# Reading an antibody interface with a hemerythrin-like protein, side chain by side chain

The starting design is an antibody Fv that sits against the helices of a hemerythrin-like domain-containing protein from Pseudomonadota. Every structure and outcome here is predicted by a model rather than measured, so real binding may differ.

Target sequence: MMNLTTHLSAVHRHCDDSFAALEQAVRQQDWAGADALCASFCEEMAQHFADEENRLFQALEAATGMRGGPTAVMRFEHEQMRELMEDLNRDLLQRDARGVAATCDTLLVLMQQHNMKEENILYPMCDSRIPDAATLLQELRHVTP

Starting design: VH: QVQLQESGPGLVKPSETLSLTCTVSGFSVGDYNRHWVRQAPGKGLEWLGVILDDGYAGYNTPFTSRLTISVDTSKNQFSLKLSSVTAADTAVYYCARGDRTTIPHWGQGTLVTVSS VL: EIVLTQSPDFQSVTPKEKVTITCRASQSLLLFLHWYQQKPDQSPKLLIKHASKLMSGIPSRFSGSGSGTDFTLTINSLEAEDAATYYCQQLGATSATFGQGTKLEIK

Binder residues are labelled HC (heavy chain) or LC (light chain), and residues with neither label belong to the target. Numbering is sequential along each chain and follows no antibody scheme.

In CDR-H3, HC Arg100 forms salt bridges with an acidic stretch of the target made of Glu79, Glu83 and Glu86. In CDR-L1, LC Leu30, LC Leu31 and LC Phe32 cover a largely nonpolar patch around Leu84, Thr106 and Leu110. LC Ala93 rests on Phe76, while HC Tyr56 leans on a target loop at Arg67 and Gly68.

## 1. HC Arg100Asn + LC Phe32Leu

HC Arg100Asn + LC Phe32Leu versus the starting design: the predicted advantage goes to the start, which remains the current lead.

Arginine reaches the target's glutamates with a long, positive side chain. The short, neutral asparagine loses those salt bridges and only brushes Glu79 and Gln80. Meanwhile, LC Leu32 keeps Leu110 but gives up the ring's contacts with Gln80 and Leu84. Lost charge pairing is a plausible cause, though this mutant alone cannot separate the two substitutions.

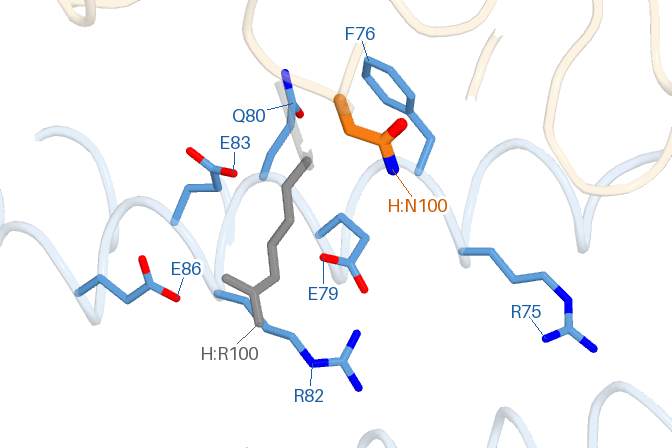
HC Arg100Asn, with the old side chain in gray, the new one in orange, and target residues including Glu79, Glu83 and Glu86 in blue. The close-ups each come from a single predicted structure, whose polar contacts are dashed; the description keeps to bonds found in a majority of the models.

## 2. LC Ala93Leu

When introduced into this binder, LC Ala93Leu impairs predicted binding, so it is dropped.

The alanine in CDR-L3 lies against Phe76. Leucine keeps that contact and adds Ala72, while HC Tyr56 loses Gly68. A bigger side chain can touch more of the target and still fit less well, perhaps because its neighbours have to make room.

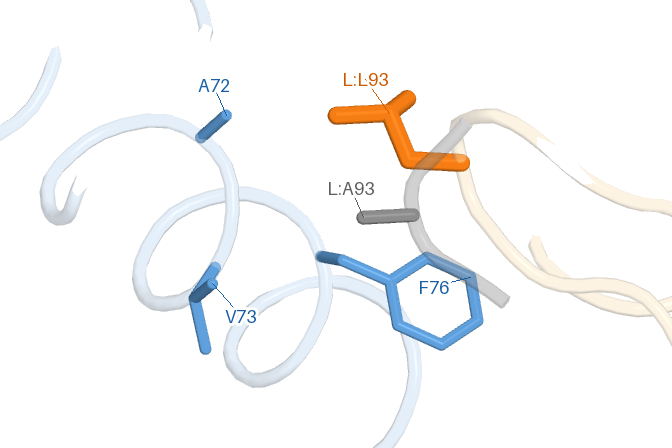
LC Ala93Leu beside target residues Ala72, Val73 and Phe76.

## 3. LC Leu31Ile

Here is how the LC Leu31Ile mutant fares: it is predicted to bind better, and it becomes the current lead.

Both isomers sit against Thr106, so the contacts that change are elsewhere. HC Val50 meets Phe76, HC Tyr56 moves from Arg67 and Gly68 to Glu61, and HC Arg100 loses its salt bridge to Glu83. Isoleucine branches closer to the backbone and may seat CDR-L1 differently, but these contacts do not clearly explain the gain.

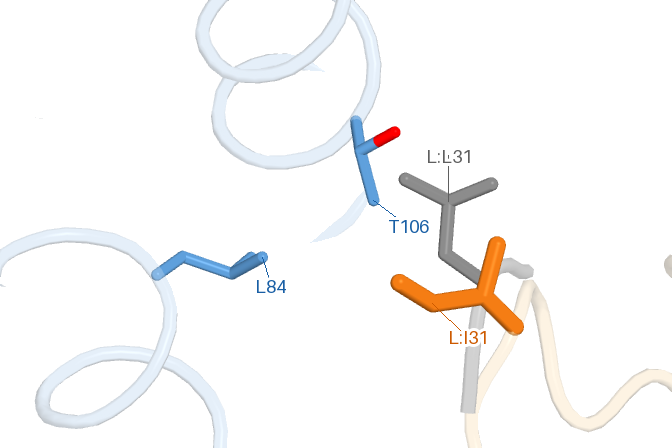
LC Leu31Ile with target residues Leu84 and Thr106.

## 4. LC Phe32Tyr

As for LC Phe32Tyr, the binder ends up with far worse predicted binding, and the current lead stands.

Phenylalanine contacts Gln80, Leu84 and Leu110, whereas tyrosine retains only Gln80. Nearby, LC Leu30 loses Val109. A hydroxyl is costly to bury without a hydrogen-bond partner, which may be why tyrosine suits this leucine-lined patch so poorly.

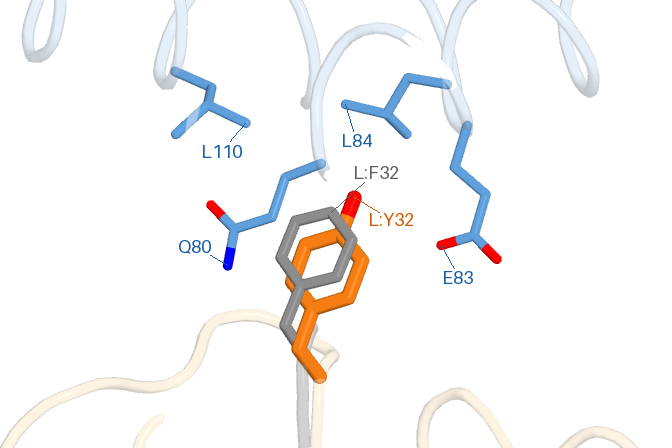
LC Phe32Tyr among target residues Gln80, Glu83, Leu84 and Leu110.

## 5. LC Leu30Trp

After LC Leu30Trp, the binder is expected to bind much more loosely, so leucine stays.

Tryptophan keeps leucine's contacts with Val109 and Leu110 and extends to Gln113. LC His50 also gains a hydrogen bond to Asp87, but LC Ile31 comes off Thr106. The bulky indole may disturb the fit of CDR-L1 by more than the new contacts can repay.

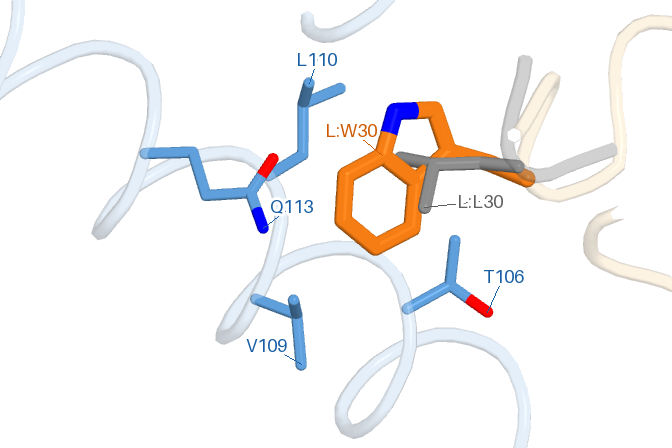
LC Leu30Trp with target residues Thr106, Val109, Leu110 and Gln113.

## 6. LC Phe32Leu

So, the LC Phe32Leu mutant versus the current lead: the mutant is predicted to bind tighter. It takes over, carrying LC Ile31 and LC Leu32.

Locally, leucine does less, keeping Gln80 and releasing Leu84 and Leu110. Elsewhere, HC Asn33 gains a hydrogen bond to Glu79 and HC Tyr56 returns to Arg67, although LC Lys49 and LC Ala93 lose contacts. The smaller side chain may let the heavy chain settle more favorably. This result also points to HC Arg100Asn as the likely liability in mutant 1, with the caveat that the backgrounds differ at LC position 31.

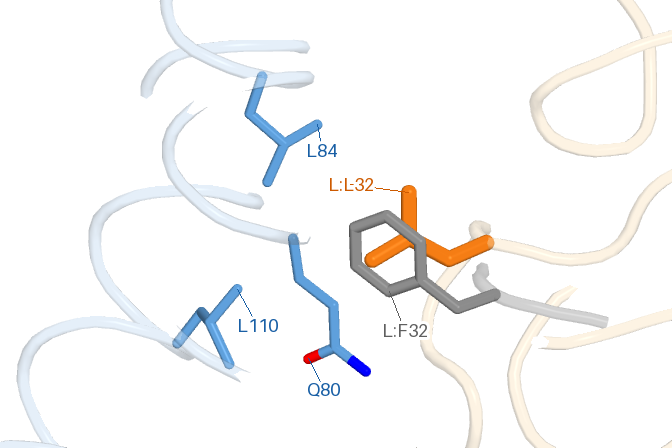
LC Phe32Leu near target residues Gln80, Leu84 and Leu110.

## 7. HC Asn33Ser

HC Asn33Ser versus the current lead: a large predicted advantage to the lead, which keeps its asparagine.

This CDR-H1 residue hydrogen-bonds to Glu79, whereas serine makes no lasting contact with the target. HC Leu52 also leaves Phe76, and HC Thr101 loses a backbone hydrogen bond with Glu83. Serine can donate a hydrogen bond too, but it is probably too short to reach in this pose.

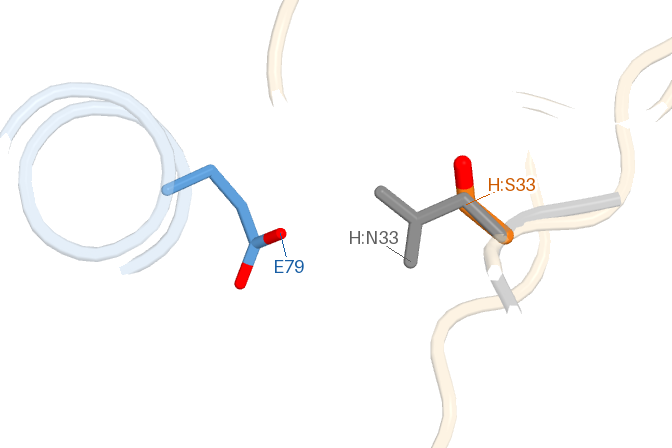
HC Asn33Ser and target residue Glu79.

## 8. LC Leu91Asp

Introducing LC Leu91Asp severely impairs predicted binding, and it is not kept.

In CDR-L3, the leucine lies against Phe76 and makes a backbone hydrogen bond with Gln80. With aspartate, the model cannot place the binder reliably, so there are no new contacts to interpret. A likely problem is the cost of stripping water from a carboxylate to put it against a nonpolar ring.

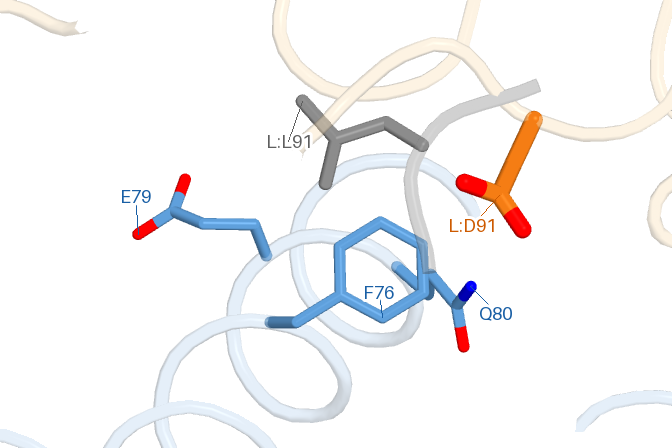
LC Leu91Asp with target residues Phe76, Glu79 and Gln80.

## 9. HC Ala57Thr + LC Thr94Asn

Here is the story with HC Ala57Thr + LC Thr94Asn: predicted binding is about the same, and neither is carried forward.

HC Ala57 only grazes Arg67, and threonine there finds no stable contact. LC Thr94 rests on Ala72, while asparagine instead hydrogen-bonds to the backbone of Gly68. HC Tyr56 also loses Arg67. These exchanges around the target loop may cancel out, or each may matter little.

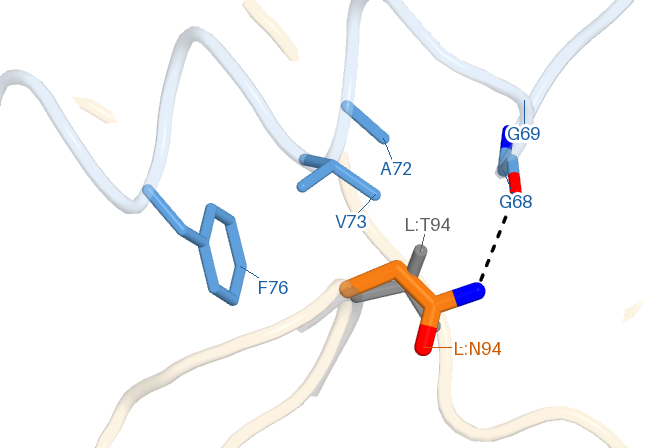
LC Thr94Asn near target residues Gly68, Ala72 and Phe76.

## 10. HC Leu52Phe

As for HC Leu52Phe, modelled binding ends up far worse, and the current lead is unchanged.

This CDR-H2 leucine touches Phe76. Phenylalanine does too and adds Arg75, while LC Lys49 regains its salt bridge with Glu83 and HC Tyr56 loses Arg67. The contacts alone do not explain so large a drop, though the rigid ring may be awkward to accommodate beside Phe76.

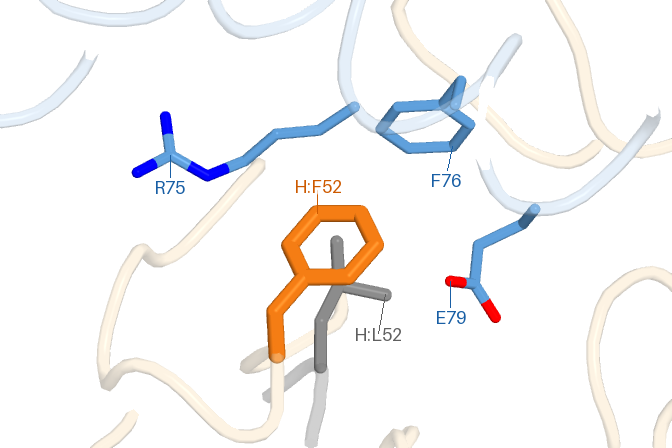
HC Leu52Phe beside target residues Arg75, Phe76 and Glu79.

## 11. HC Asp99Tyr

After HC Asp99Tyr, the binder is expected to bind much as before, so aspartate stays.

The CDR-H3 aspartate sits near Glu86, another negative charge. Tyrosine removes that pairing, lies against Glu86 and hydrogen-bonds to it, while HC Tyr56 loses Arg67. The local chemistry looks attractive, but water may already soften the repulsion, and a new hydrogen bond has to compete with solvent.

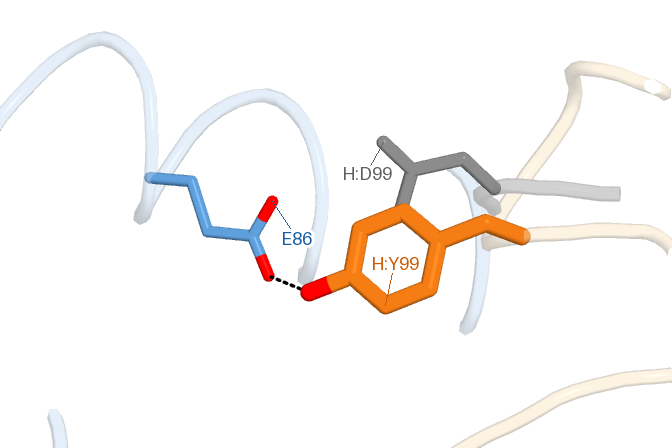
HC Asp99Tyr and target residue Glu86.

## 12. HC Gly98Gln + LC Leu32Phe

So, HC Gly98Gln + LC Leu32Phe versus the current lead: the mutant is predicted to bind tighter, and both substitutions carry forward.

HC Gly98 in CDR-H3 has no stable target contact, and glutamine only skims Phe76. The restored LC Phe32 again reaches Leu84 and Leu110 as well as Gln80. The pose shifts, bringing HC Asp54 onto Arg67 with a backbone hydrogen bond and HC Tyr56 onto Gly68. HC Asp53 moves away from the like-charged Glu79, while HC Asn33 loses its hydrogen bond to Glu79 and HC Leu52 leaves Phe76.

This comparison cannot divide the credit. However, the new lead differs from mutant 3 only by HC Gln98, which suggests that glutamine helps when LC Phe32 is present, perhaps by restricting a flexible loop.

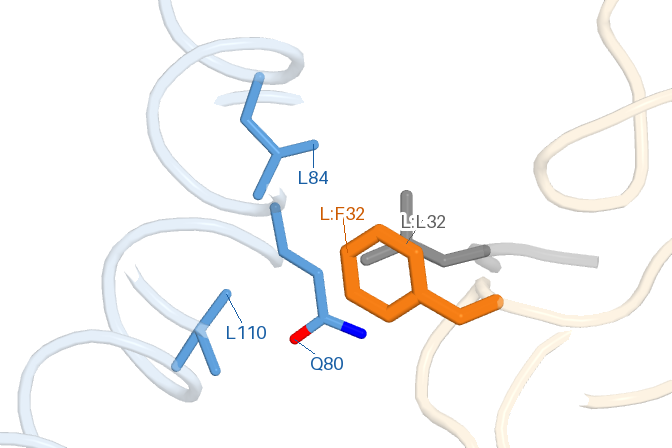
LC Leu32Phe among target residues Gln80, Leu84 and Leu110.

## 13. HC Asp54Ser

HC Asp54Ser versus the current lead: a predicted tie, so the lead holds.

Serine still rests against Arg67 but lacks the backbone hydrogen bond seen with aspartate. Neither that bond nor the negative charge appears essential at this CDR-H2 position.

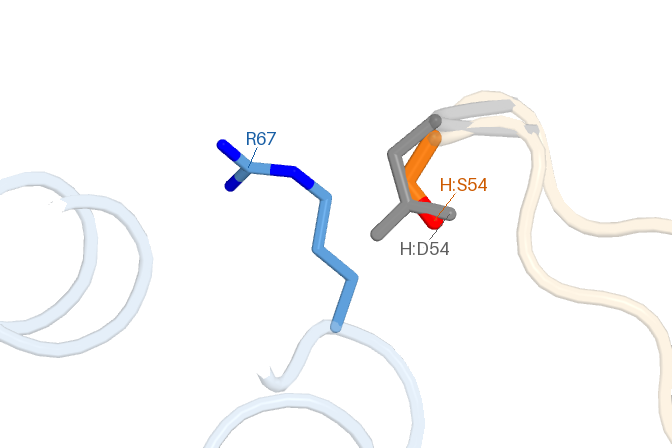
HC Asp54Ser beside target residue Arg67.

## 14. HC Asp54Asn

When introduced into the current lead, HC Asp54Asn has little effect on predicted binding and is not adopted.

Asparagine, similar in shape but neutral, preserves aspartate's contacts with Arg67 and adds a hydrogen bond to that residue's backbone. Gaining a bond here seems to matter as little as losing one.

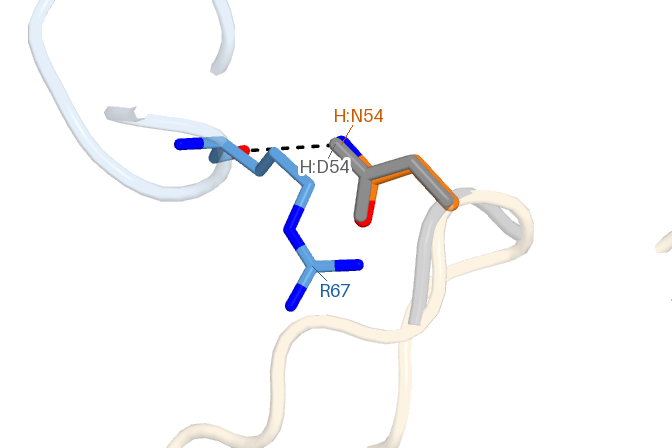
HC Asp54Asn beside target residue Arg67.

## 15. LC Ala93Phe

Here is where LC Ala93Phe lands: it is predicted to bind far worse, and alanine stays.

In the current lead, the alanine fits against Val73 and Phe76. Phenylalanine contacts Ala72 and Phe76 instead, and LC Leu91 loses its own hold on Phe76. Together with the leucine in mutant 2, this suggests a space best filled by a small side chain.

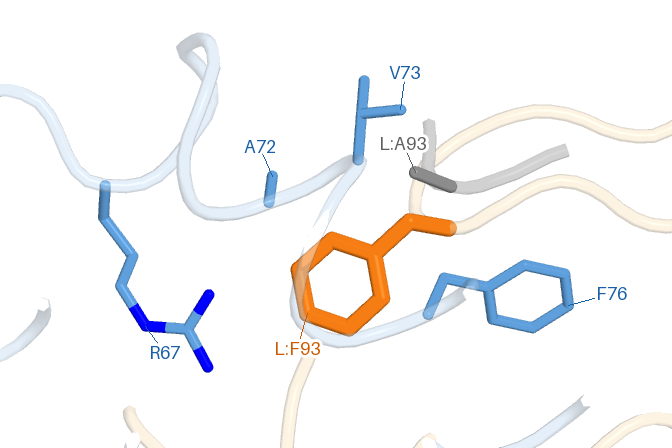
LC Ala93Phe with target residues Arg67, Ala72, Val73 and Phe76.

## 16. HC Asp54Glu + LC Gly92Ser

As for HC Asp54Glu + LC Gly92Ser, the binder ends up with about the same predicted binding, and neither is kept.

The longer glutamate maintains the Arg67 contacts and adds a hydrogen bond to the Gly68 backbone, but it also approaches the negative Glu61. At LC position 92, glycine and serine both make only glancing contact with Phe76. The result fits the tolerance already seen at HC position 54.

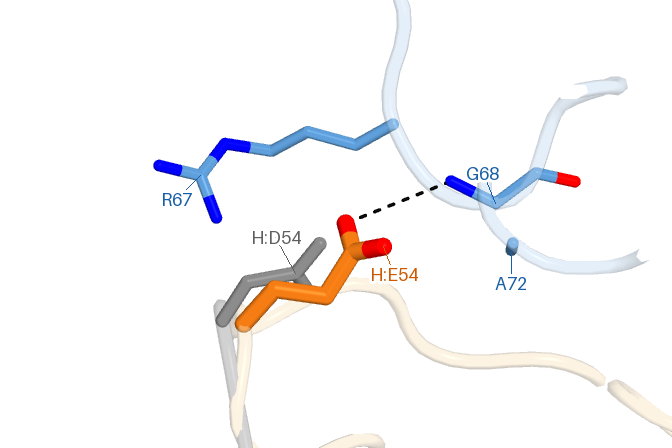
HC Asp54Glu near target residues Arg67, Gly68 and Ala72.

## The overall best design

Mutant 12 ranks highest, with far better predicted binding than the start and a confidently modelled interface. Because LC position 32 returns to phenylalanine, its net substitutions are HC Gly98Gln + LC Leu31Ile.

Final design: VH: QVQLQESGPGLVKPSETLSLTCTVSGFSVGDYNRHWVRQAPGKGLEWLGVILDDGYAGYNTPFTSRLTISVDTSKNQFSLKLSSVTAADTAVYYCARQDRTTIPHWGQGTLVTVSS VL: EIVLTQSPDFQSVTPKEKVTITCRASQSLLIFLHWYQQKPDQSPKLLIKHASKLMSGIPSRFSGSGSGTDFTLTINSLEAEDAATYYCQQLGATSATFGQGTKLEIK

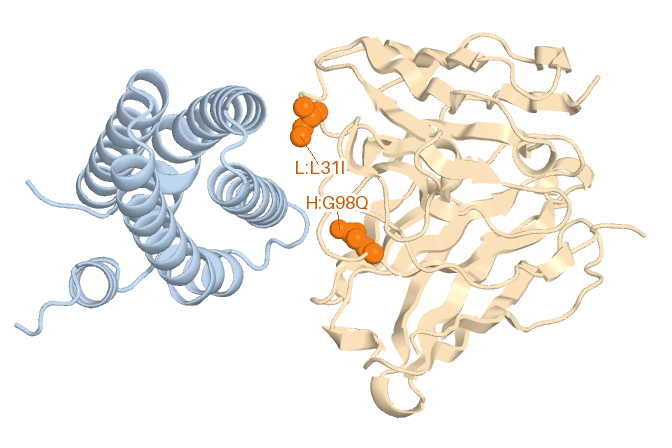
The whole final complex, with the target in pale blue, the binder in pale orange and the side chains that differ from the start as orange spheres.

## What this target wants from a binder

The predictions favor positive and hydrogen-bonding groups along the target's acidic helix. In the final model, HC Arg100 pairs with Glu79, Glu83 and Glu86, LC Lys49 with Glu83, and LC Lys53 with Asp87. HC Thr101 and LC His50 add hydrogen bonds to Glu83. The case for these residues is mainly structural, since none is varied alone.

Next to that stretch, the predictions favor nonpolar side chains of well-matched size. These are LC Leu30 on Val109 and Leu110, LC Ile31 on Thr106, LC Leu91 on Phe76, and the small LC Ala93 against Val73 and Phe76. LC position 32 should be nonpolar too: leucine does better than phenylalanine alongside HC Gly98, but phenylalanine with HC Gln98 is the best combination tried.

The predictions argue against extra bulk at LC positions 30 and 93 and HC position 52, a tyrosine hydroxyl at LC position 32, and aspartate at LC position 91. They also favor asparagine over serine at HC position 33, at least in the pose where it reaches Glu79. By contrast, the polar substitutions facing the Arg67 and Gly68 loop, and the tyrosine at HC position 99, leave predicted binding about the same even when they add hydrogen bonds. On this surface, the predictions reward keeping a snug fit around Phe76 and Leu110 more than adding contacts.